Q: The target is a DUF6894 domain-containing protein from Sphingomonas.

Target sequence: MQRYRFQFGDVGGFAGETLESDHSSGEDAMCDAARTAAEMLKEQAQAGPGLNGFTITIVGPDGQAVGGIEVLIRGPSDRL

Starting antibody Fv, with VH and VL each numbered sequentially: VH: EVKLVESGGDLVKPGGSLKLSCAASGFTFSKYAMSWVRQTPDKRLEWVATINYDGSETYYPDSVKGRFTISRDNAKNTLYLQIDSLKSEDTAIYFCARRYMLYAFAYWGQGTSVTVSS VL: DIVMTQSPATLSVTPGDRVSLSCRASQTIYSRLHWYQQKSHESPRLLIKFATMLVSGIPSRFSGSGSGSDFTLSINSVEPEDVGVYYCQNFQDDLVTFGGGTKLEIK

Predicted complex (target, then binder):
Amino acid sequence: MQRYRFQFGDVGGFAGETLESDHSSGEDAMCDAARTAAEMLKEQAQAGPGLNGFTITIVGPDGQAVGGIEVLIRGPSDRL
Amino acid sequence: EVKLVESGGDLVKPGGSLKLSCAASGFTFSKYAMSWVRQTPDKRLEWVATINYDGSETYYPDSVKGRFTISRDNAKNTLYLQIDSLKSEDTAIYFCARRYMLYAFAYWGQGTSVTVSS
Amino acid sequence: DIVMTQSPATLSVTPGDRVSLSCRASQTIYSRLHWYQQKSHESPRLLIKFATMLVSGIPSRFSGSGSGSDFTLSINSVEPEDVGVYYCQNFQDDLVTFGGGTKLEIK
């Protein structure tokens, strides 16, 4: 088990926050980040209109970026 | 300032029914999911219901499913909990809580007391 | 279902002590754990979210640590106002589970 960090971007009260979690591999960390992103997106939808995209950057034990999750929301908005 | 005020707790007999209310103010009620959490006499906390912002989805633990109904009236800024077929184990203080990201409950009411006794 | 087990059930301390409260999950929950304080005759108060993130307005003497299945709430230097019951809470798939609580009291 090694320590990974999830860095949150563009997420309401989580922007600039860092979550630490121990994982056996970068792949395990990526799976947990994906589940977390899915839960956060569901929470936004359950809290009503105003969905926003966000990012989770995964940083490995050596300080290197391992990967990330990016959630993009495209509205029914203006098409020119 | 977020404010949640529960009411409707009472002394009731087993098999009876009761409807609890929670009046919300200080925020746009219709934009938030809401939950009920109860505290039994032994001080244990138990989540009992969640409702999404427009009332279209509700969630319950198995222990209360079929007996408890959460609902909301967004025009009145009010959350409800209907409790049917009351049992002695439903004796508790019932808190209204605003659900925050990932089920963190940052705002709670002061609770309303329900006692189920013969 | 995930069972959350807190220990000890009661902790008696002297002001100024450093204390640690334990919460164990029956399976890995990564960092999906929140901590609450409940003082006598009050509603629960959110202290820590996601195992380690201190909530704004909570005194810095409180801290959380752990991930996976073993979690700790620490109070660096206990103050008399910290008397109360402390709960850990997990969530999974729209289900919420609280631990049984740890009562902190002053000798």

A: All structures and outcomes here are model predictions, and none has been tested experimentally.

Q: What's the likely effect of VH Lys31 to Ile?

A: Likely a loss in binding. Lys31, in CDR-H1, only grazes target Ala47 and Gly48, and the Ile variant cannot be placed confidently. Such slight contact doesn't explain the loss. The starting sequence remains the working design.

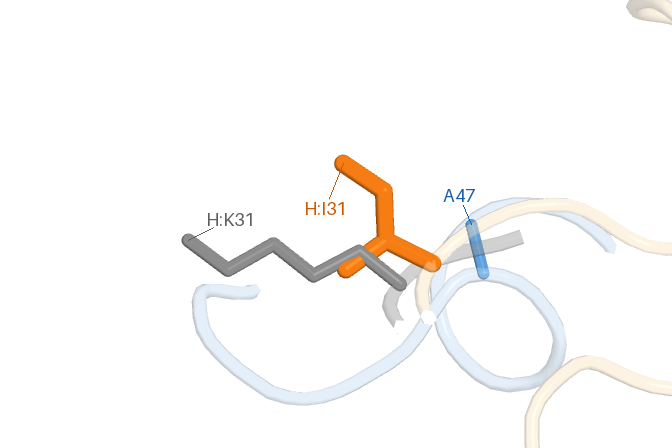
VH Lys31 to Ile near target Ala47, with the old side chain gray, the new one orange and target residues blue. Each close-up shows one of several predicted models, with close polar atoms joined by dashes; the discussion ignores those that don't recur across predictions.

Q: Is binding lost with VL Tyr30 to His?

A: No, it's predicted to be preserved. In CDR-L1, His packs against target His23 and Asp32 as Tyr does, but lacks the hydrogen bond to target Asp28, which therefore seems dispensable. With no clear gain, the working design keeps Tyr.

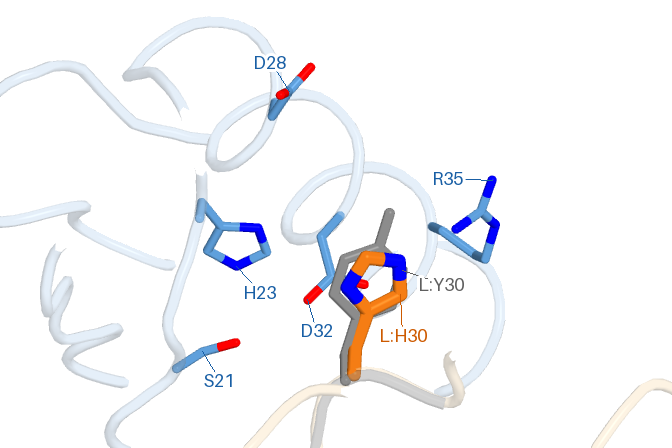
VL Tyr30 to His, with target His23, Asp28 and Asp32.

Q: Would VH Tyr100 to Ile strengthen the grip on the target?

A: No, predicted binding stays roughly where it was. This CDR-H3 Tyr only brushes target Glu43, and Ile makes no steady contact, so little seems at stake in this design. The substitution is not kept.

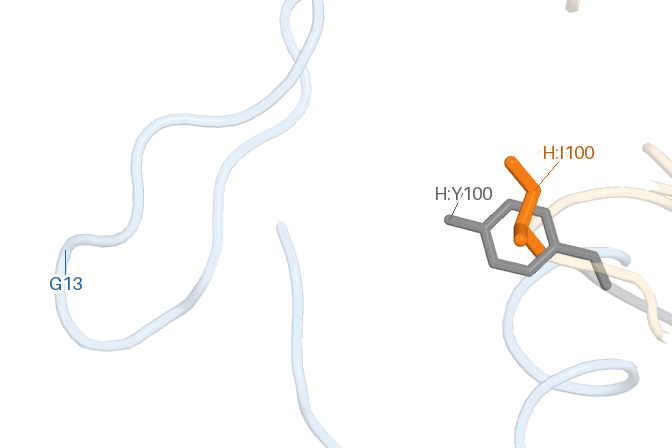
VH Tyr100 to Ile, with target Gly13.

Q: What's the likely effect of VL Tyr30 to Leu?

A: Likely a large loss in binding, with no reliable pose. Since His also does without the bond to target Asp28, the better inference is that a flat ring with some polarity suits target His23 and Asp32 more than a branched hydrocarbon does.

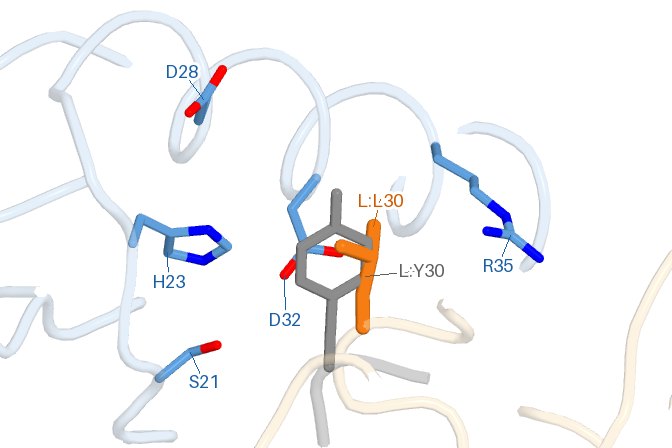
VL Tyr30 to Leu, with target His23, Asp28 and Asp32.

Q: Is binding lost with VL Arg32 to Met?

A: Yes, predicted binding declines sharply. This CDR-L1 Arg forms salt bridges with target Asp32 and Glu39 and a hydrogen bond to Thr36, despite lying near the target's own Arg35. The Met variant's placement is uncertain, but a neutral side chain cannot pair with those acids, which probably accounts for the drop.

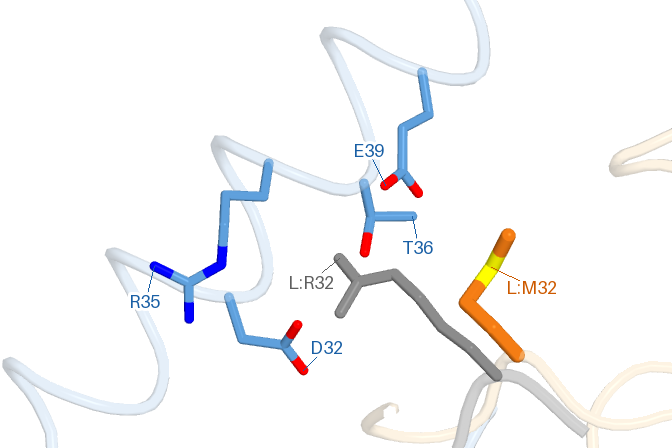
VL Arg32 to Met, laid onto the earlier design's pose, with target Asp32, Arg35, Thr36 and Glu39.

Q: Would VH Tyr53 to Phe tighten the hold?

A: No, computed binding is about the same. In CDR-H2, both rings lie against the target from Gln46 to Pro49, and both residues make a backbone-to-backbone hydrogen bond with Gln46. The hydroxyl appears unnecessary, but the working design keeps Tyr.

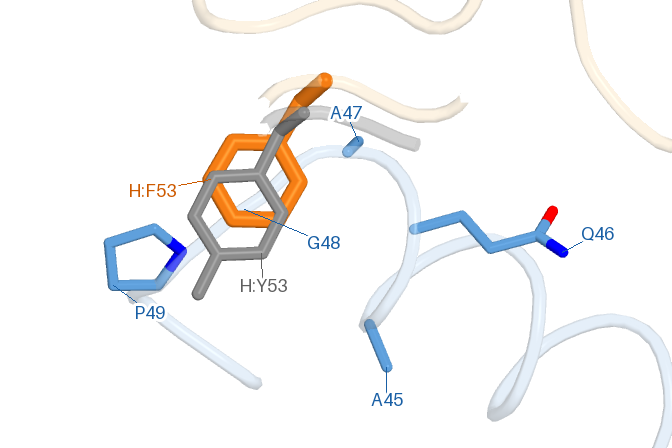
VH Tyr53 to Phe, with target Gln46, Ala47, Gly48 and Pro49.

Q: What's the likely effect of VH Asn52 to Tyr, Arg99 to Asn and Tyr103 to Lys together?

A: Likely a loss in binding, and the pose is uncertain. In the working design, Asn52 packs on target Gln46, Arg99 hydrogen-bonds to it and pairs with target Glu43, and Tyr103 skims Glu43. Crowding near Gln46 or losing Arg's reach could hurt, but no substitution can be singled out.

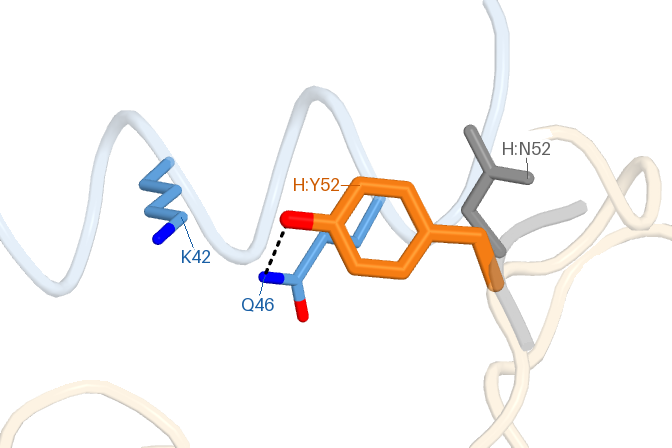
VH Asn52 to Tyr, with target Lys42 and Gln46.

Q: Is binding lost with VH Tyr53 to Ile?

A: Yes, binding is predicted to decline, and the model finds no dependable pose. Given that Phe is tolerated, hydrophobicity alone seems insufficient. A broad ring probably covers target Gln46 to Pro49 better than a branched side chain.

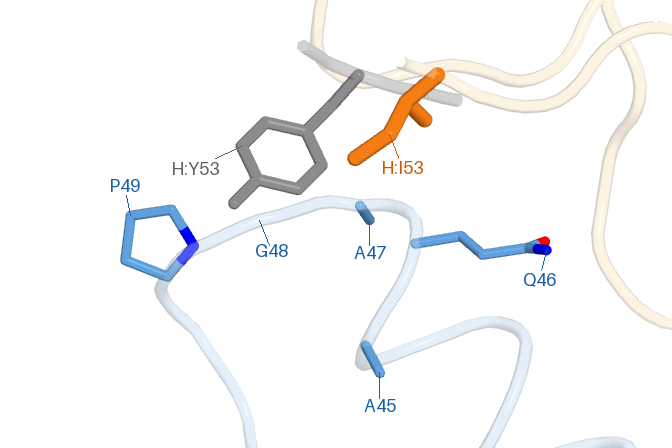
VH Tyr53 to Ile, with target Gln46, Ala47, Gly48 and Pro49.

Q: Would VL Met53 to Gln strengthen the grip?

A: Yes, it strengthens predicted binding. Met, in CDR-L2, packs on target Phe14, Glu17, Thr18 and Leu19, while Gln keeps only Thr18. Elsewhere, VH Tyr100 now packs against and hydrogen-bonds to target Glu17, and VH Ala33 meets target Gln46, although VH Arg99 loses its salt bridge to target Glu43. The gain may come from this rearrangement, or from a polar amide suiting the edge of the target's strand. This variant becomes the working design.

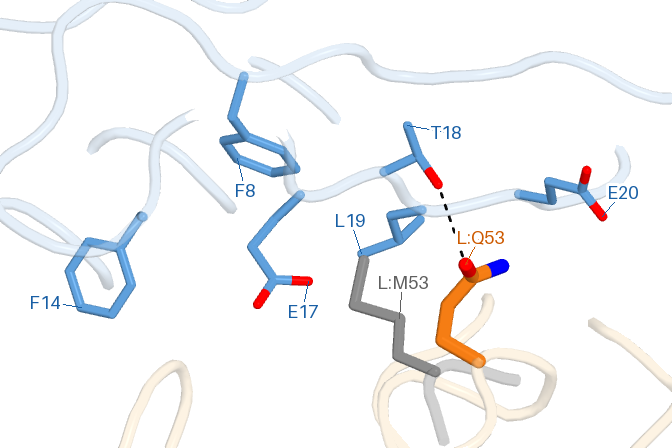
VL Met53 to Gln, with target Phe14, Glu17, Thr18 and Leu19.

Q: What's the likely effect of VH Tyr100 to Leu, Leu102 to Phe and Tyr103 to Ile?

A: Likely a loss in binding. Leu100 gives up Tyr's contacts with target Phe14 and Glu17, and Ile103 loses the backbone hydrogen bond to target Glu43. Phe102 retains Leu's contacts with target Thr36, Met40 and Glu43, but neighboring VH Met101 comes away from target Phe8, Phe14 and Glu17. CDR-H3 seems to fit less closely overall, though the blame can't be divided.

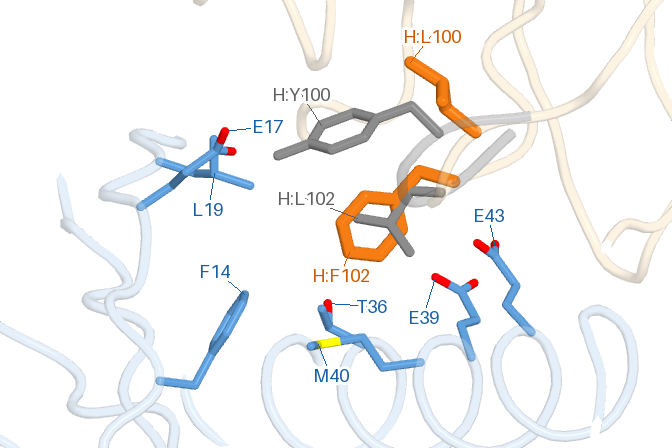
VH Leu102 to Phe and Tyr100 to Leu, with target Phe14, Glu17, Thr36, Met40 and Glu43.

Q: Is binding lost with VH Ala33 to Leu, VH Tyr100 to Lys and VL Tyr30 to Arg?

A: Yes, modelled binding declines. Leu33 extends Ala's packing from target Gln46 to Ala47. Lys100 forms a salt bridge with target Glu17, and Arg30 with target Asp32, but both give up ring packing, and Arg30 sits close to the like-charged target Arg35. VH Tyr103 also loses hold of target Glu43. The new charge pairs apparently don't cover these costs.

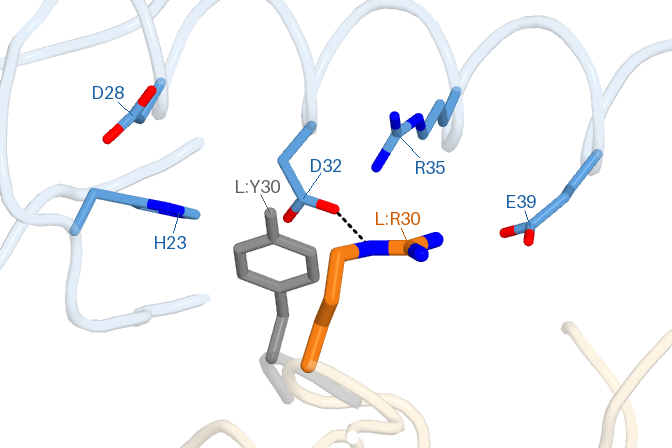
VL Tyr30 to Arg, with target His23, Asp28, Asp32 and Arg35.

Q: Would VH Tyr53 to Asn, VH Leu102 to Tyr and VL Phe50 to Tyr improve the grip?

A: No, the predicted grip is far weaker, with no trustworthy pose. The ring over target Gln46 to Pro49 is gone, and hydroxyl groups arrive where Leu102 meets target Met40 and Phe50 meets target Leu19. Those nonpolar spots may resist polar groups, but any of the substitutions could be responsible.

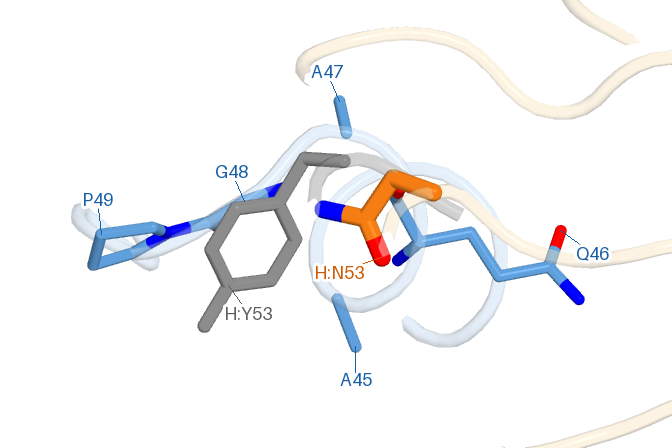
VH Tyr53 to Asn, with target Gln46, Ala47, Gly48 and Pro49.

Q: What's the likely effect of VH Ala33 to His, VL Ser31 to Asn and VL Arg32 to Tyr?

A: Likely a large loss in binding, and the complex can't be modelled with confidence. Larger residues replace Ala33 against target Gln46 and Ser31, which packs on target Leu19 and hydrogen-bonds to the Glu20 backbone. Tyr32, like Met earlier, removes the charge facing target Asp32 and Glu39, a plausible cause that this variant doesn't isolate.

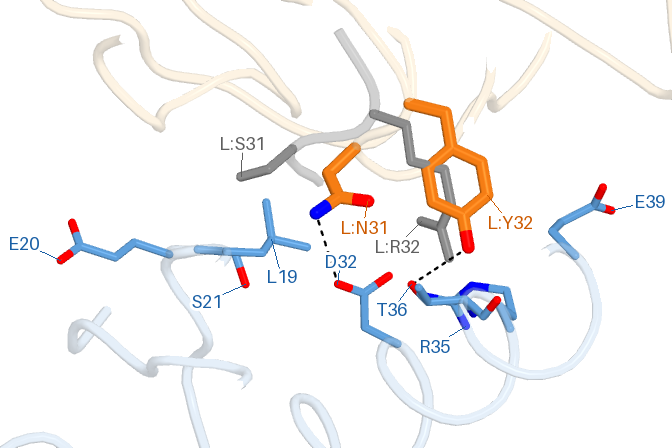
VL Arg32 to Tyr and Ser31 to Asn, with target Leu19, Glu20, Asp32 and Glu39.

Q: Is binding lost with VL Asp93 to Trp?

A: Yes, predicted binding falls steeply, leaving no convincing pose. This CDR-L3 Asp sits near the like-charged target Glu39, so replacing it might seem helpful. The contacts don't explain the result; Trp may be too bulky, or Asp may support the loop's shape.

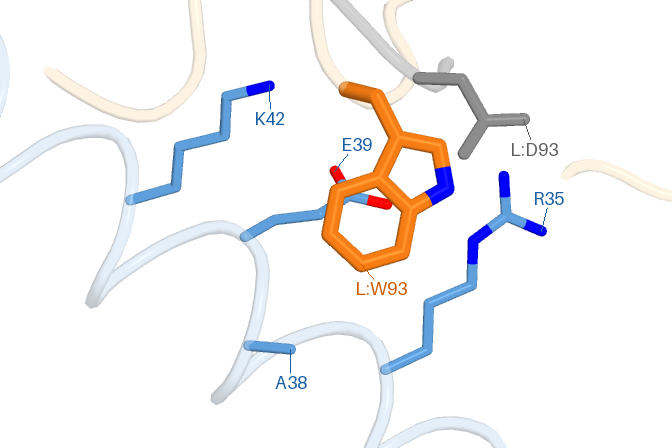
VL Asp93 to Trp, with target Arg35, Ala38, Glu39 and Lys42.

Q: Would VH Tyr53 to Gln, VH Leu102 to Arg and VL Phe91 to Arg strengthen the hold?

A: No, the hold is expected to weaken greatly, and the placement is unreliable. Position 53 again loses its ring, while charges replace Leu102 against target Thr36 and Met40 and Phe91 against target Glu39. Even with acids nearby, burying Arg may be costly, though the individual effects are unknown.

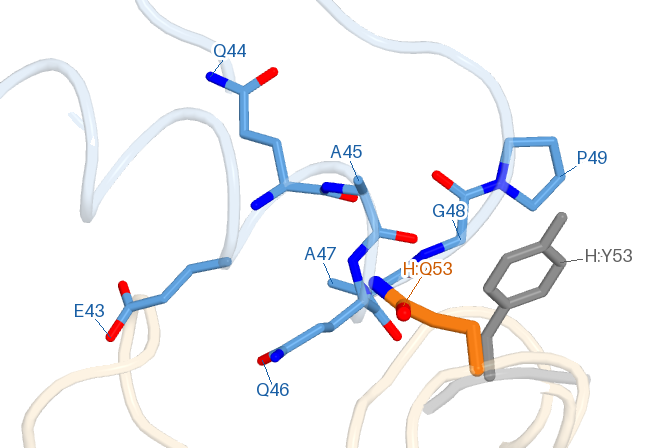
VH Tyr53 to Gln, laid onto the earlier design's pose, with target Gln46, Ala47, Gly48 and Pro49.

Q: What's the likely effect of VH Tyr32 to His?

A: Likely a large gain in binding. Both residues, in CDR-H1, make only glancing contact with target Gln46 and Ala47, and VH Tyr103 loses its packing on target Glu43, so the contacts don't account for the improvement. The smaller ring might let the loop settle better. His32 joins the working design.

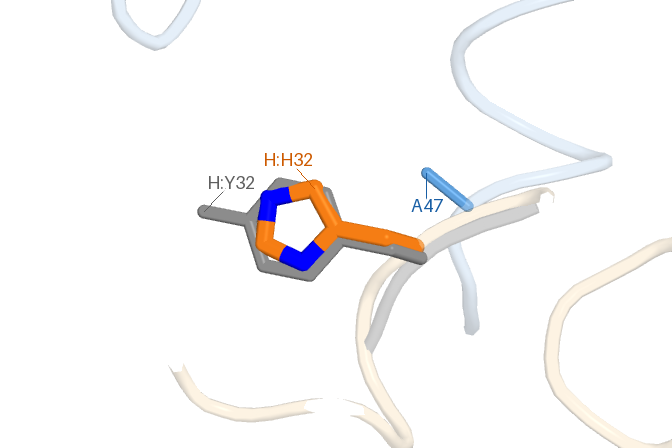
VH Tyr32 to His, with target Ala47.

Q: Is binding lost with VH Lys31 to Asn, VH Thr58 to Lys and VL Tyr30 to His?

A: No, the prediction is a gain. Asn31, like Lys, only grazes target Ala47, and position 58 in CDR-H2 has no steady contact either way. His30 again keeps the packing on target His23 and Asp32 without the bond to Asp28. Meanwhile VH His32 gains a backbone-to-backbone hydrogen bond with target Ala47, and VH Ala33 eases off target Gln46. A shift in CDR-H1 may help, but the credit belongs to the set, and all three enter the working design.

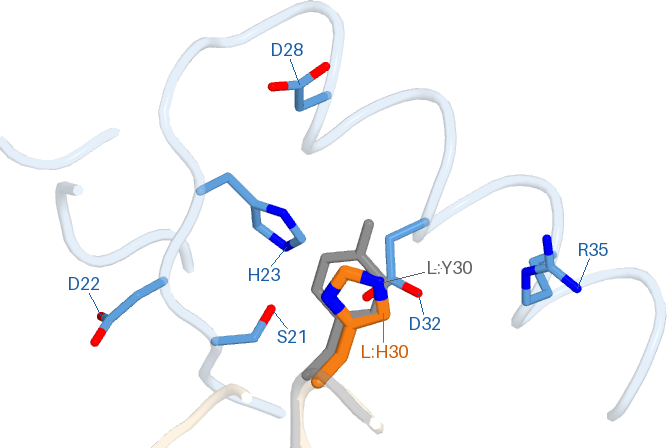
VL Tyr30 to His, with target His23, Asp28 and Asp32.

Q: Would VH Ala33 to Leu, Met101 to Arg and Tyr103 to Arg strengthen the grip?

A: No, the computed grip is much weaker. Leu33 packs on target Gln46 and Ala47, and salt bridges form from Arg101 to target Asp10 and from Arg103 to target Glu39 and Glu43. However, Met101's packing on target Phe8, Glu17 and Met40 disappears, as do VH Arg99's hydrogen bond to target Gln46 and VH Tyr100's packing on target Glu17. Charge pairs again seem a poor trade for close fit.

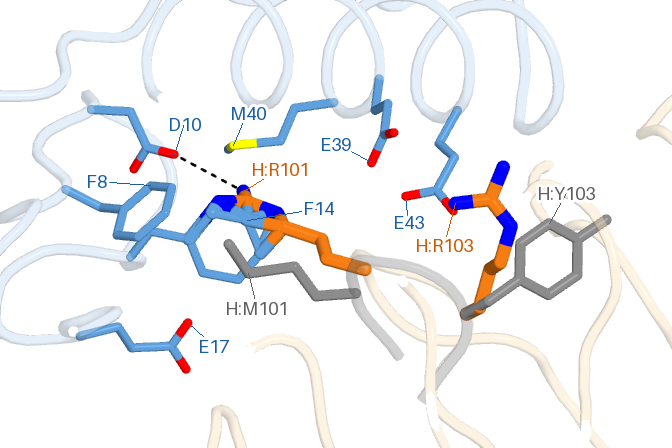
VH Met101 to Arg and Tyr103 to Arg, with target Phe8, Asp10, Glu17, Glu39, Met40 and Glu43.

Q: Which design is best overall?

A: The one carrying VH Lys31 to Asn, Tyr32 to His and Thr58 to Lys, with VL Tyr30 to His and Met53 to Gln. It is predicted to bind far better than the start, and its interface is modelled with confidence.

Its sequence is: VH: EVKLVESGGDLVKPGGSLKLSCAASGFTFSNHAMSWVRQTPDKRLEWVATINYDGSEKYYPDSVKGRFTISRDNAKNTLYLQIDSLKSEDTAIYFCARRYMLYAFAYWGQGTSVTVSS VL: DIVMTQSPATLSVTPGDRVSLSCRASQTIHSRLHWYQQKSHESPRLLIKFATQLVSGIPSRFSGSGSGSDFTLSINSVEPEDVGVYYCQNFQDDLVTFGGGTKLEIK

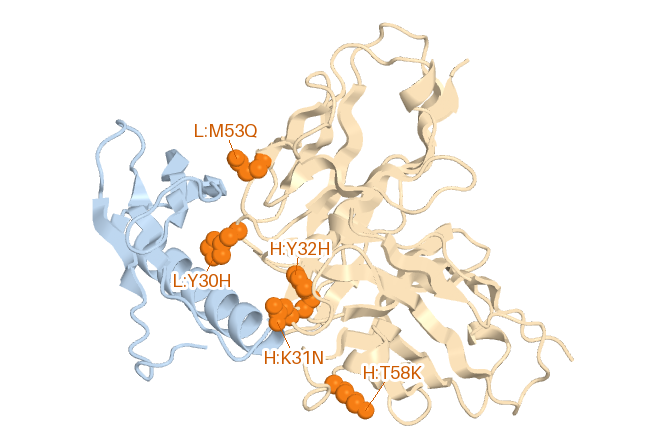
The whole final complex, with the target pale blue, the binder pale orange and side chains that differ from the start as orange spheres.

Q: What does this target want from a binder?

A: The predictions favor a positive charge at VL 32, where Arg pairs with target Asp32 and Glu39, and rings at two sites: Tyr or Phe at VH 53 over target Gln46 to Pro49, and Tyr or His at VL 30 against target His23 and Asp32. They also favor His at VH 32 and Gln at VL 53, the substitutions that improve predicted binding on their own.

Other positions supply contacts, though their needs are less certain. Nonpolar VH Met101 and Leu102 cover target Met40, and VL Phe50 covers target Leu19. VH Tyr100 hydrogen-bonds to target Glu17, VH Tyr59 and Arg99 to target Gln46, and the VH 102 and 103 backbone to target Glu43. VL Lys49 pairs with target Glu17, and VL Asp94 with target Lys42.

The predictions argue against neutralizing VL Arg32, replacing the rings at VH 53 and VL 30 with aliphatic side chains, and putting Ile at VH 31 or Trp at VL 93. Although the target is rich in acids, variants that trade packing for extra salt bridges also fare worse in the models.